Scientist: The target is the head-tail adaptor protein from Anaerotruncus, possibly one domain of it.
Target sequence: MLNVANLVIDPAFAQNISLYRSSGKWDKGKFISNPPEQLTIIGSVQPAGEKDTIMTPQGNQIQAEVAVYSNSVIHTTRAGNDPGLSDEIEWSGARYRVMRVEDWHDFGYYKALCVRKAGGQ
Starting binder, a 68-residue minibinder: MSRVERALEVMRKRFPGIDPELLRELLEIMYKRSPEAFDFFFSLIKNPKASRKRIIAAILELLPEAFQ

This is the structural model for those sequences.
């Protein structure tokens, strides 16, 4: 089995990344969040490539702005026993919302495609 | 020496703390699945200006394609 987690966490590639995770509950179609949890993950923030696209809820395809590679699990919006909103990361003074996660955990990593948070949405 | 073996010698110097058998497996999969990707990767790792960060990023982008 080819596992590259040791490459993903290599200090030449990865650094500490601040991640904000919101959990809570759905009530009458509204998400009632707990205070966000701040986590630190080990990973790399790279410019998104030309193939790194995201499908919006409106059905449009847009270009991701950054890709995050990490050996830590990264979440989009989730339901069930531990419901929550998409994770957010802080990078270079900006906050990014995770829009899509590629699960390569069999190879030892996750790739998250993110966009910069826009005001009022 | 085979091309994979030559590439492995370069990779072992770039990543001395990584299991050489893992490095070989990476290279063999690239070569088998896409000789074009292997040639690109081999050229990348031979380039002394290519950083360790750039090489790892290339592995992470090429590896899923080799398994799909």
């Amino acid at each position: 089995m080819l596992n590259v987690a040791n490459l993903v966490i290599d200090p030449a590639f990865a650094q500490n990344i601040s991640l904000y995770r919101s959990s809570g509950k759905w009530d009458k179609g509204k998400f009632i969040s707990n205070p966000p949890e701040q986590l630190t993950i080990i990973g790399s923030v790279q410019p998104a490539g030309e193939k790194d696209t995201i499908m919006t809820p409106q059905g449009n395809q847009i270009q991701a702005e950054v890709a995050v590679y990490s050996n830590s699990v990264i979440h989009t919006t989730r339901a069930g026993n531990d419901p929550g909103l998409s994770d957010e990361i802080e990078w270079s003074g900006a906050r990014y919302r995770v829009m899509r996660v590629e699960d390569w955990h069999d190879f030892g990593y996750y790739k998250a495609l993110c966009v910069r948070k826009a005001g009022g949405q | 020496m085979s091309r994979v073996e030559r590439a492995l010698e370069v990779m072992r110097k770039r990543f001395p703390g990584i299991d050489p058998e893992l490095l070989r497996e990476l290279l063999e999969i690239m070569y088998k699945r896409s000789p074009e990707a292997f040639d690109f990767f081999f050229s990348l790792i031979k380039n002394p200006k290519a950083s360790r960060k750039r090489i790892i990023a290339a592995i992470l982008e090429l590896l899923p394609e080799a398994f799909q």
Every structure here is a computed model, and every verdict on binding is a prediction drawn from such models, not a measurement.
The first candidate carries one swap, A57L. A57 sits on the binder's helix 4, where its small methyl side chain only grazes the target's F13. What does leucine do there?

Colleague: It is a better predicted binder than the starting design, so A57L is carried forward and becomes the baseline. L57 now packs against the target's F13, Q46 and Y69, and the binder's neighboring E61 also comes to rest on Y69. The likely reason is size: leucine offers more nonpolar surface than alanine, enough to fill space beside F13 and Y69.

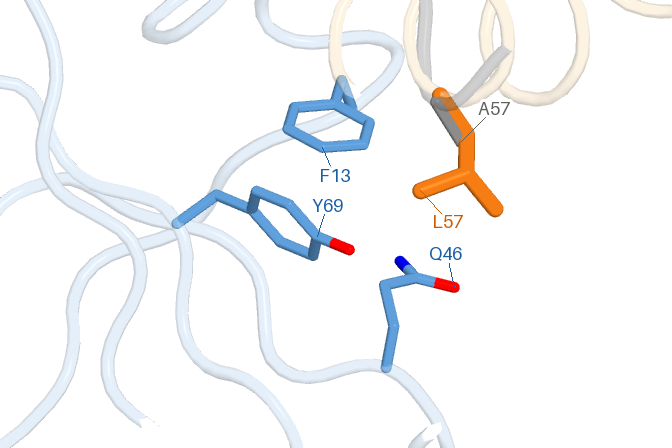
The A57L swap beside target residues F13, Q46 and Y69, with the old side chain in gray, the new one in orange and the target's residues in blue. These views use one predicted model apiece and draw its polar contacts as dashes; the description keeps to bonds found in a majority of the models.

Scientist: The next candidate pairs E25D with L63Y. E25, on the binder's helix 2, lies against the target's L2. L63, near the end of helix 4, packs on the target's L2, V4 and F107. How does the pair fare?

Colleague: The predicted effect is negative, and the baseline is unchanged. D25 has almost no contact with L2, as might be expected from its shorter side chain. Y63 keeps L2 and F107 but loses V4. Tyrosine's bulk and polar hydroxyl may suit this nonpolar patch less well than leucine, but with two swaps together the blame can't be divided.

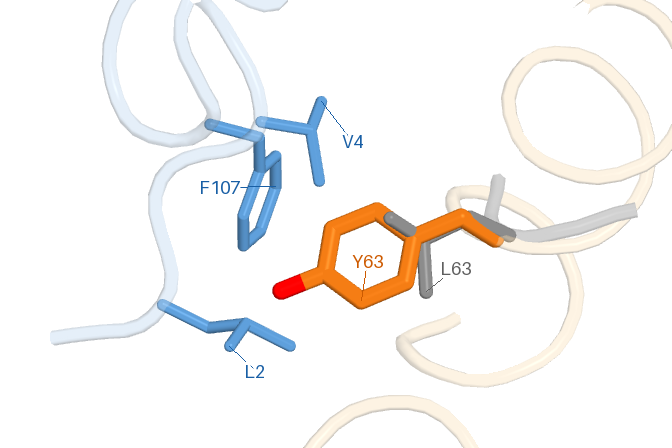
The L63Y swap, with target residues L2, V4 and F107.

Scientist: Now L60E, alone. L60 is on the binder's helix 4 and packs on the target's V8, F13, Y69 and Y109, while its backbone hydrogen-bonds to Y109. What happens with a glutamate?

Colleague: This is predicted to be highly damaging, so the baseline stays. The model no longer places the binder on the target reliably, which means no new contacts can be read for E60. The probable cause is charge: a carboxylate is costly to bury among side chains as nonpolar as V8 and F13, and leucine is not.

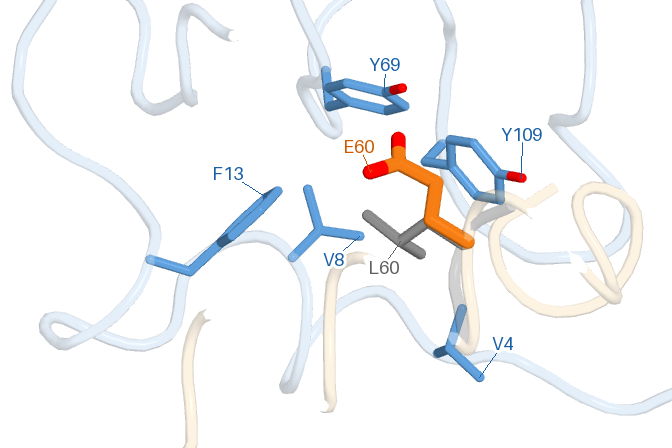
The L60E swap, laid onto the earlier design's pose, with target residues V4, V8, F13, Y69 and Y109.

Scientist: Next come I18Q and L63I together. I18, in a loop of the binder, packs on the target's L7. L63 still covers the target's L2, V4 and F107. Is a polar residue at 18 acceptable, and does the leucine-to-isoleucine change matter?

Colleague: Together they are predicted to be advantageous, and both are carried into the new baseline. Q18 keeps its packing on L7, adds N6, and hydrogen-bonds to the backbone of N6 and to D10. I63 holds V4 and F107, gives up L2 and picks up Y109. Elsewhere, the binder's L22 loses L2 and R52 no longer packs on D10. A plausible reading is that glutamine can satisfy polar groups near L7 that isoleucine cannot, but the gain belongs to the pair.

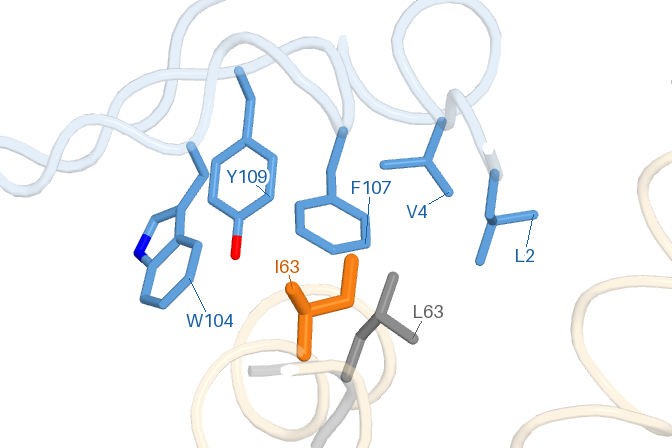
The L63I swap, with target residues L2, V4, W104, F107 and Y109.

Scientist: The following candidate combines I56R with I63L. I56, on helix 4, packs on the target's L7, D10 and F13. I63 touches V4, F107 and Y109. Arginine would face an aspartate, so could that pay off?

Colleague: The pair is a much poorer predicted binder, and the baseline holds. R56 does form a salt bridge with D10 and a hydrogen bond to the backbone of L7, and it still packs on D10 and F13. L63 goes back to L2 and F107. Meanwhile the binder's F15 loses L7, and Q18 loses N6. Perhaps the new charge pairing does not repay the lost nonpolar contact with L7, though neither swap is tested alone here.

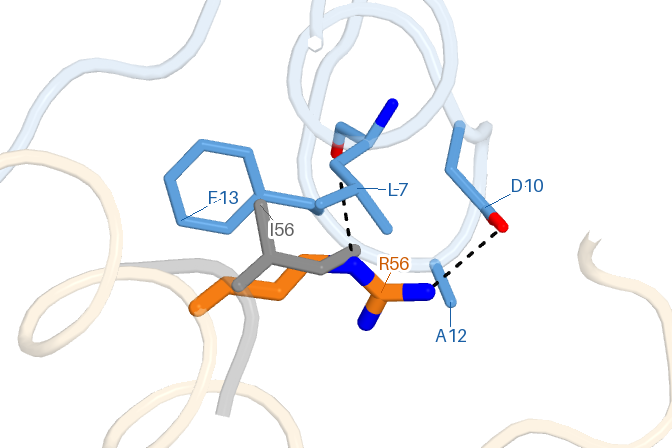
The I56R swap, with target residues L7, D10, A12 and F13.

Scientist: What about E65R? E65 is close to the end of helix 4 and, in the current baseline, has no steady contact with the target. This swap reverses its charge.

Colleague: It is predicted to be tolerated, with essentially no change, so the baseline remains as it is. R65 makes no steady contact either. A side chain that doesn't engage the target in either form has little obvious way to alter binding, even when its charge flips.

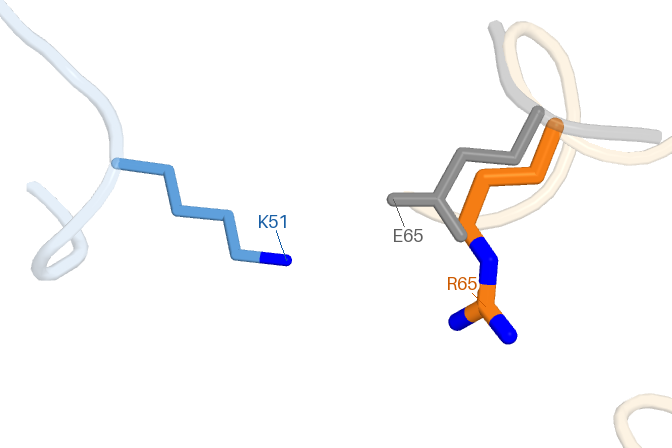
The E65R swap, with target residue K51.

Scientist: Then L22F with E65I. L22, on the binder's helix 2, packs on the target's L7, and E65 is still without a steady partner. Does a larger ring at 22 fit?

Colleague: The predicted effect is positive, and both swaps enter the baseline. F22 keeps L7 and adds L2 and V4, while I65 still has no steady contact. There are small losses: Q18 lets go of N6, and I63 of V4. Phenylalanine's larger nonpolar surface probably helps it span L2, V4 and L7. The contacts point to position 22, but the swaps are not separated.

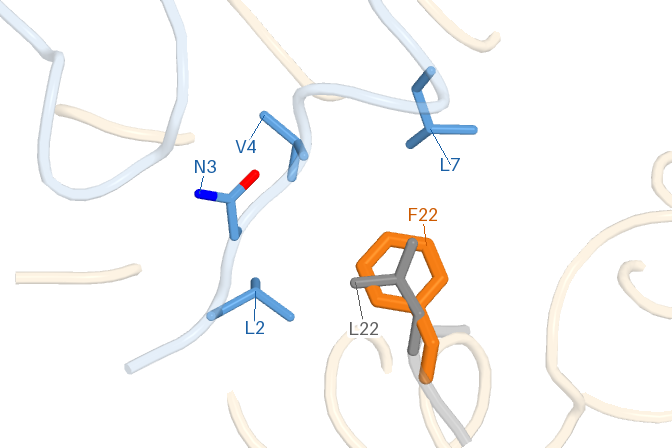
The L22F swap, with target residues L2, N3, V4 and L7.

Scientist: Position 63 again, this time with I63Y as the only swap. In the new baseline, I63 packs on the target's W104, F107 and Y109, so tyrosine would join several aromatic residues.

Colleague: It is predicted to be strongly damaging, and the baseline stays put. Y63 leaves all three aromatics and packs on L2 and V4 instead, while Q18 regains its hydrogen bond to the backbone of N6. Tyrosine is probably too bulky to take isoleucine's place among W104, F107 and Y109.

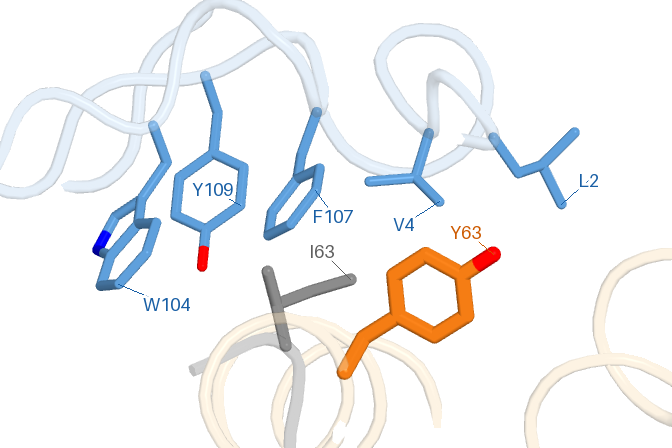
The I63Y swap, with target residues L2, V4, W104, F107 and Y109.

Scientist: Suppose I63Y is joined by L60V, which trims the neighboring side chain. L60 packs on the target's V8, F13, Y69 and Y109, and I63 on W104, F107 and Y109. Does the smaller residue make room?

Colleague: No, this candidate is also a far poorer predicted binder than the baseline, which is kept. V60 retains Y69, Y109 and its backbone hydrogen bond to Y109, but loses V8 and F13. Y63 now sits on V4 and F107. The binder's F67 also leaves L2, and Q68 leaves W104. Since I63Y is damaging by itself, its bulk remains the likeliest problem, and trimming 60 doesn't rescue it.

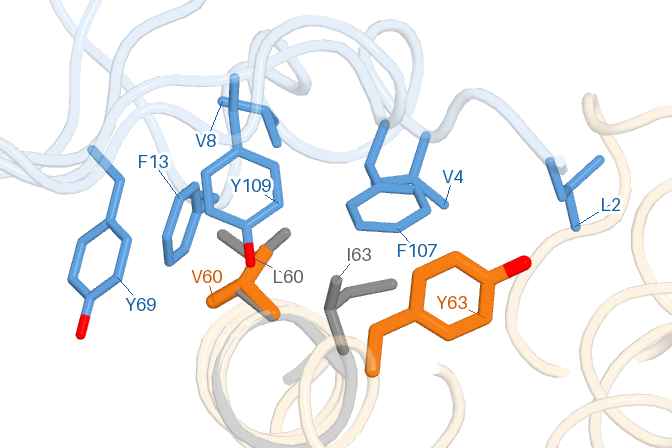
The L60V and I63Y swaps, with target residues L2, V4, V8, F13, Y69, F107 and Y109.

Scientist: Back to position 57, with L57Y. The leucine packs on the target's F13, Q46 and Y69. Is an aromatic residue any use here?

Colleague: It is predicted to be neutral, so the leucine baseline continues. Y57 keeps Q46 and Y69 but gives up F13, and the binder's E61 no longer packs on Y69. Tyrosine is large enough to go on covering part of the same surface, which may offset what it loses.

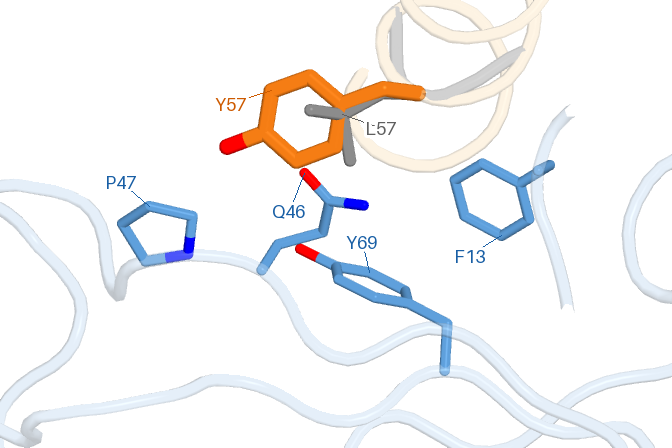
The L57Y swap, with target residues F13, Q46, P47 and Y69.

Scientist: E25Y next. The glutamate on helix 2 packs on the target's L2, and tyrosine would bring a larger, uncharged side chain.

Colleague: The swap is tolerated in the prediction, with no real shift from the baseline, which stands. Y25 still packs on L2, adds M1, and hydrogen-bonds to the backbone of M1. On contacts alone one might expect a gain, and they don't explain why none appears.

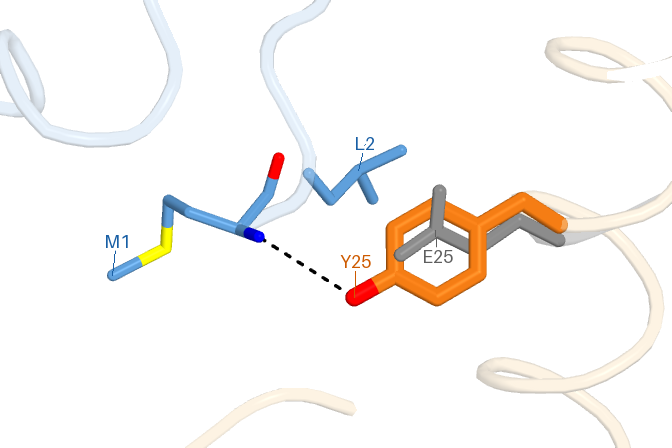
The E25Y swap, with target residues M1 and L2.

Scientist: Now a charge reversal at a residue that is clearly engaged: E61R. On helix 4, E61 packs on and hydrogen-bonds to the target's Y69, and forms a salt bridge with K111.

Colleague: Perhaps surprisingly, this is predicted to be tolerated, about level with the baseline, which doesn't change. R61 only grazes Y69, and the salt bridge is gone, as it must be when arginine faces a lysine. The inference is that E61's polar contacts add little to the predicted binding, although the model doesn't show what compensates for them.

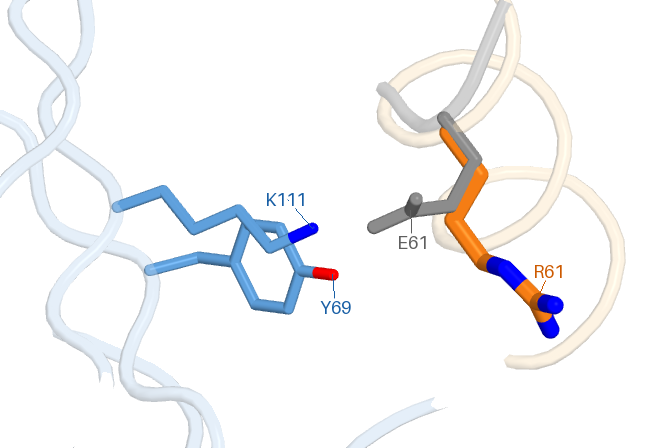
The E61R swap, with target residues Y69 and K111.

Scientist: R52Q and L60V come together next. R52, on helix 4, makes a salt bridge with the target's D10 and packs on A12. L60 has the same contacts as before: V8, F13, Y69 and Y109, plus the backbone hydrogen bond.

Colleague: The predicted effect is close to nil, and the baseline is retained. Q52 keeps A12 but loses the salt bridge. V60 keeps Y69, Y109 and the backbone bond, without V8 or F13. Q18 gains hydrogen bonds to D10 and the backbone of N6, while F15 loses L7. Valine is smaller than leucine but still nonpolar, which may be why position 60 accepts it here when it rejects glutamate.

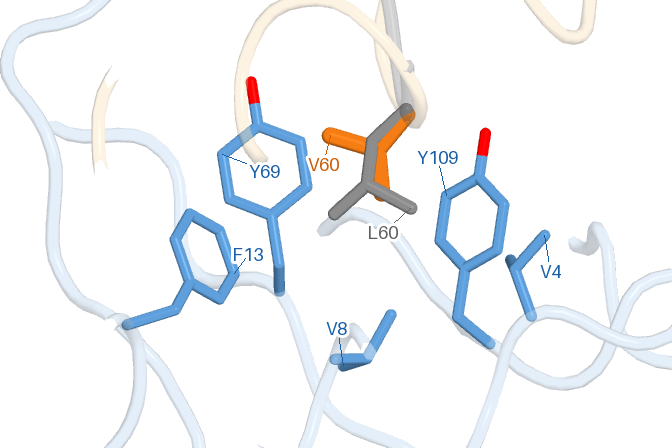
The L60V swap, with target residues V4, V8, F13, Y69 and Y109.

Scientist: And L60V with S2P? S2 is in a loop near the start of the binder and has no steady contact with the target. L60 is as just described.

Colleague: This pair is predicted to be neutral as well, so the baseline is not replaced. P2 touches nothing steadily, and V60 again holds Y69, Y109 and the backbone hydrogen bond while losing V8 and F13. The result fits the same reading: a somewhat smaller nonpolar side chain at 60 is acceptable.

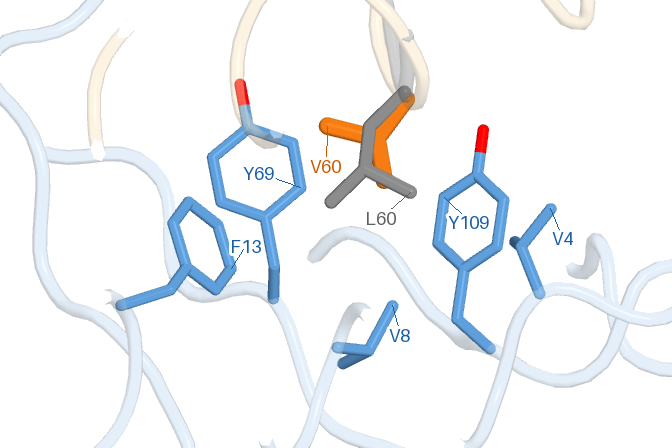
The L60V swap in the candidate that also carries S2P, with target residues V4, V8, F13, Y69 and Y109.

Scientist: Another pair of trims: L57V and I63V. L57 packs on the target's F13, Q46 and Y69, and I63 on W104, F107 and Y109.

Colleague: This one is a poorer predicted binder, and the baseline is kept. V57 loses Y69 but keeps F13 and Q46. V63 loses W104 but keeps F107 and Y109. Each valine is smaller than the residue it replaces, so lost nonpolar contact is a reasonable explanation, with no way to tell which position matters more.

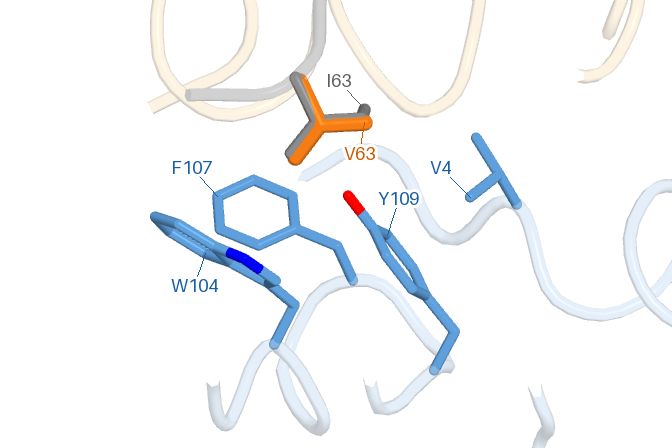
The I63V swap, with target residues V4, W104, F107 and Y109.

Scientist: Consider I59F, a single swap on helix 4. I59 packs on the target's L7. Would a bigger side chain reach further?

Colleague: It does reach further, touching V4 as well as L7, yet it is predicted to be severely damaging, and the baseline survives. Around it, F22 leaves L7 and moves onto F107, and both E25 and L26 lose L2. Q18 forms new hydrogen bonds to N6 and the backbone of N3. The ring is probably too large for this spot and disturbs the binder's neighboring contacts.

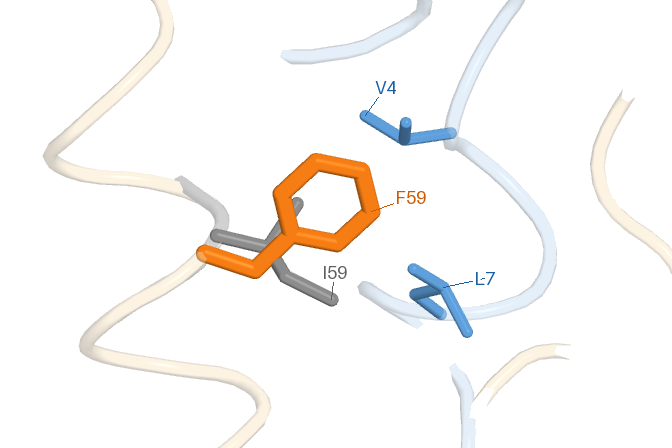
The I59F swap, with target residues V4 and L7.

Scientist: The opposite direction, then: I59A, together with F67M. I59 packs on the target's L7, and F67, in the loop at the binder's end, packs on L2 and F107.

Colleague: Again the prediction is strongly negative, and the baseline is unaltered. A59 hardly meets L7. M67 keeps F107 and exchanges L2 for M1. F15 and Q18 both lose L7, I63 loses W104, and Q18 gains hydrogen bonds to D10 and the backbone of N6. Alanine is likely too small to replace isoleucine against L7, but F67M may share the blame.

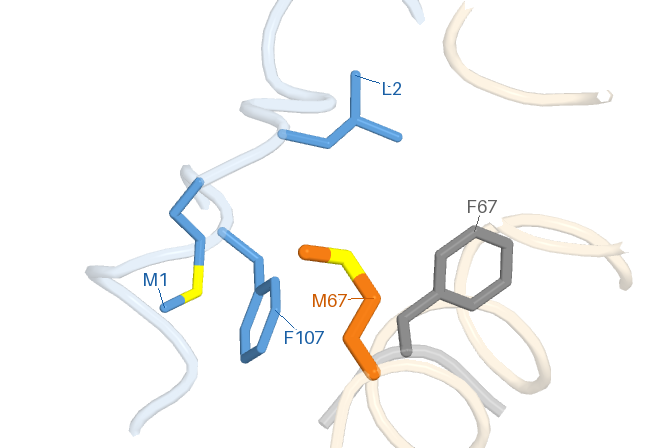
The F67M swap, with target residues M1, L2 and F107.

Scientist: I29D with K53S next. I29, on helix 2, packs on the target's L2. K53, on helix 4, packs on F13.

Colleague: The two are predicted to be tolerated together, leaving the baseline in place. D29 nearly loses touch with L2, whereas S53 still packs on F13. Perhaps I29's contact with L2 counts for little, though one swap could be masking the other.

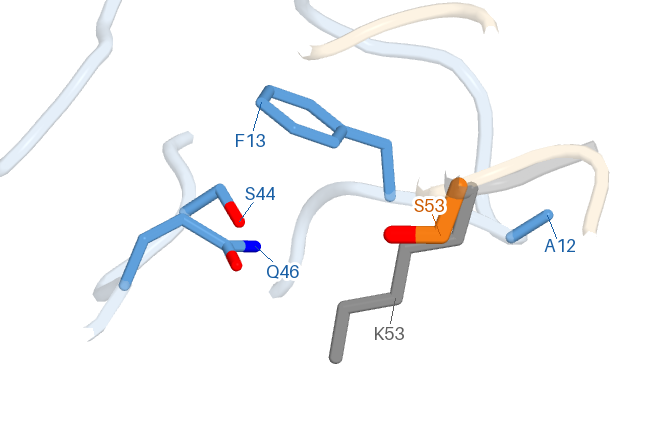
The K53S swap, with target residues A12, F13, S44 and Q46.

Scientist: And F15Y? F15, in a binder loop, packs on the target's L7. Tyrosine keeps the ring and adds a hydroxyl.

Colleague: That small change is predicted to be very damaging, and the baseline is not displaced. Y15 barely meets L7. The added polar group probably suits a contact with a leucine poorly.

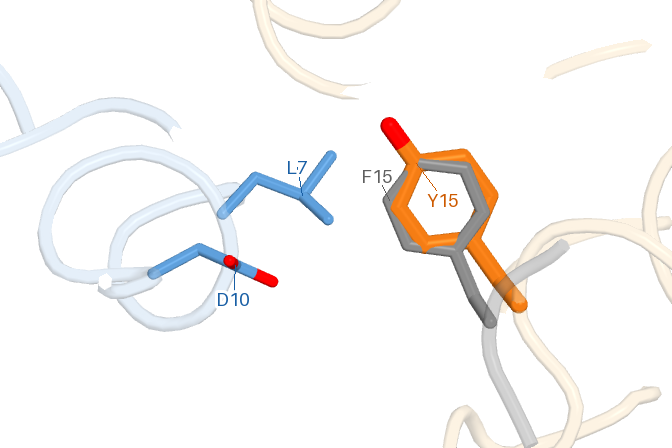
The F15Y swap, with target residues L7 and D10.

Scientist: That completes the swaps. Which design comes out on top?

Colleague: The baseline set by the L22F and E65I candidate. Relative to the start it carries A57L, I18Q, L63I, L22F and E65I, and it is a far better predicted binder than the starting design.
Best design: MSRVERALEVMRKRFPGQDPEFLRELLEIMYKRSPEAFDFFFSLIKNPKASRKRIILAILELIPIAFQ

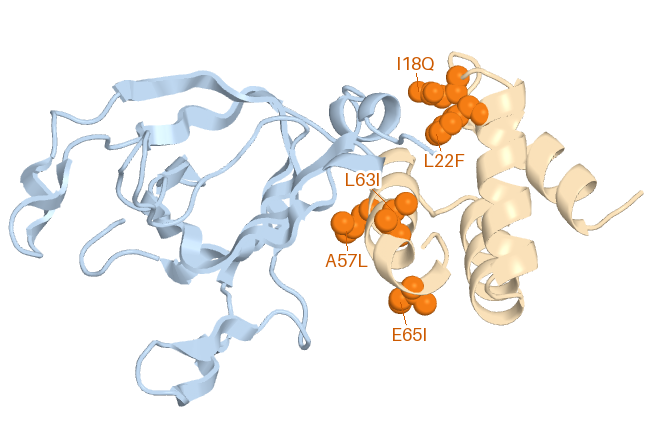
The whole final complex, with the target in pale blue, the binder in pale orange, and the side chains that differ from the start as orange spheres.

Scientist: So what does this target want from a binder?

Colleague: The predictions favor a mostly nonpolar face, built from helix 2, helix 4 and nearby loops. It covers the target's L2, V4, L7 and F13, along with Y69, W104, F107 and Y109.

Against L7, keep phenylalanine at 15 and isoleucine at 59. Tyrosine at 15 and phenylalanine at 59 are each damaging alone, and alanine at 59 does badly alongside F67M. Position 60 needs a nonpolar side chain: leucine serves, valine is tolerated in two pairs, and glutamate fails. At 63, isoleucine is the favored choice and tyrosine should be avoided; leucine and valine there are tested only in company. At 57, leucine improves on alanine and tyrosine does as well, while valine appears only in a losing pair. Phenylalanine at 22 and glutamine at 18 both belong to winning pairs, so their credit is provisional.

Charge deserves caution. Arginine at 56 pairs with D10, yet its candidate does poorly, with I63L a possible contributor. The salt bridges from E61 and R52 look dispensable, the second less certainly because R52Q is tested only with L60V. Positions 25 and 65 leave room for change. Overall, the predictions favor well-fitted nonpolar side chains over extra charge or sheer bulk.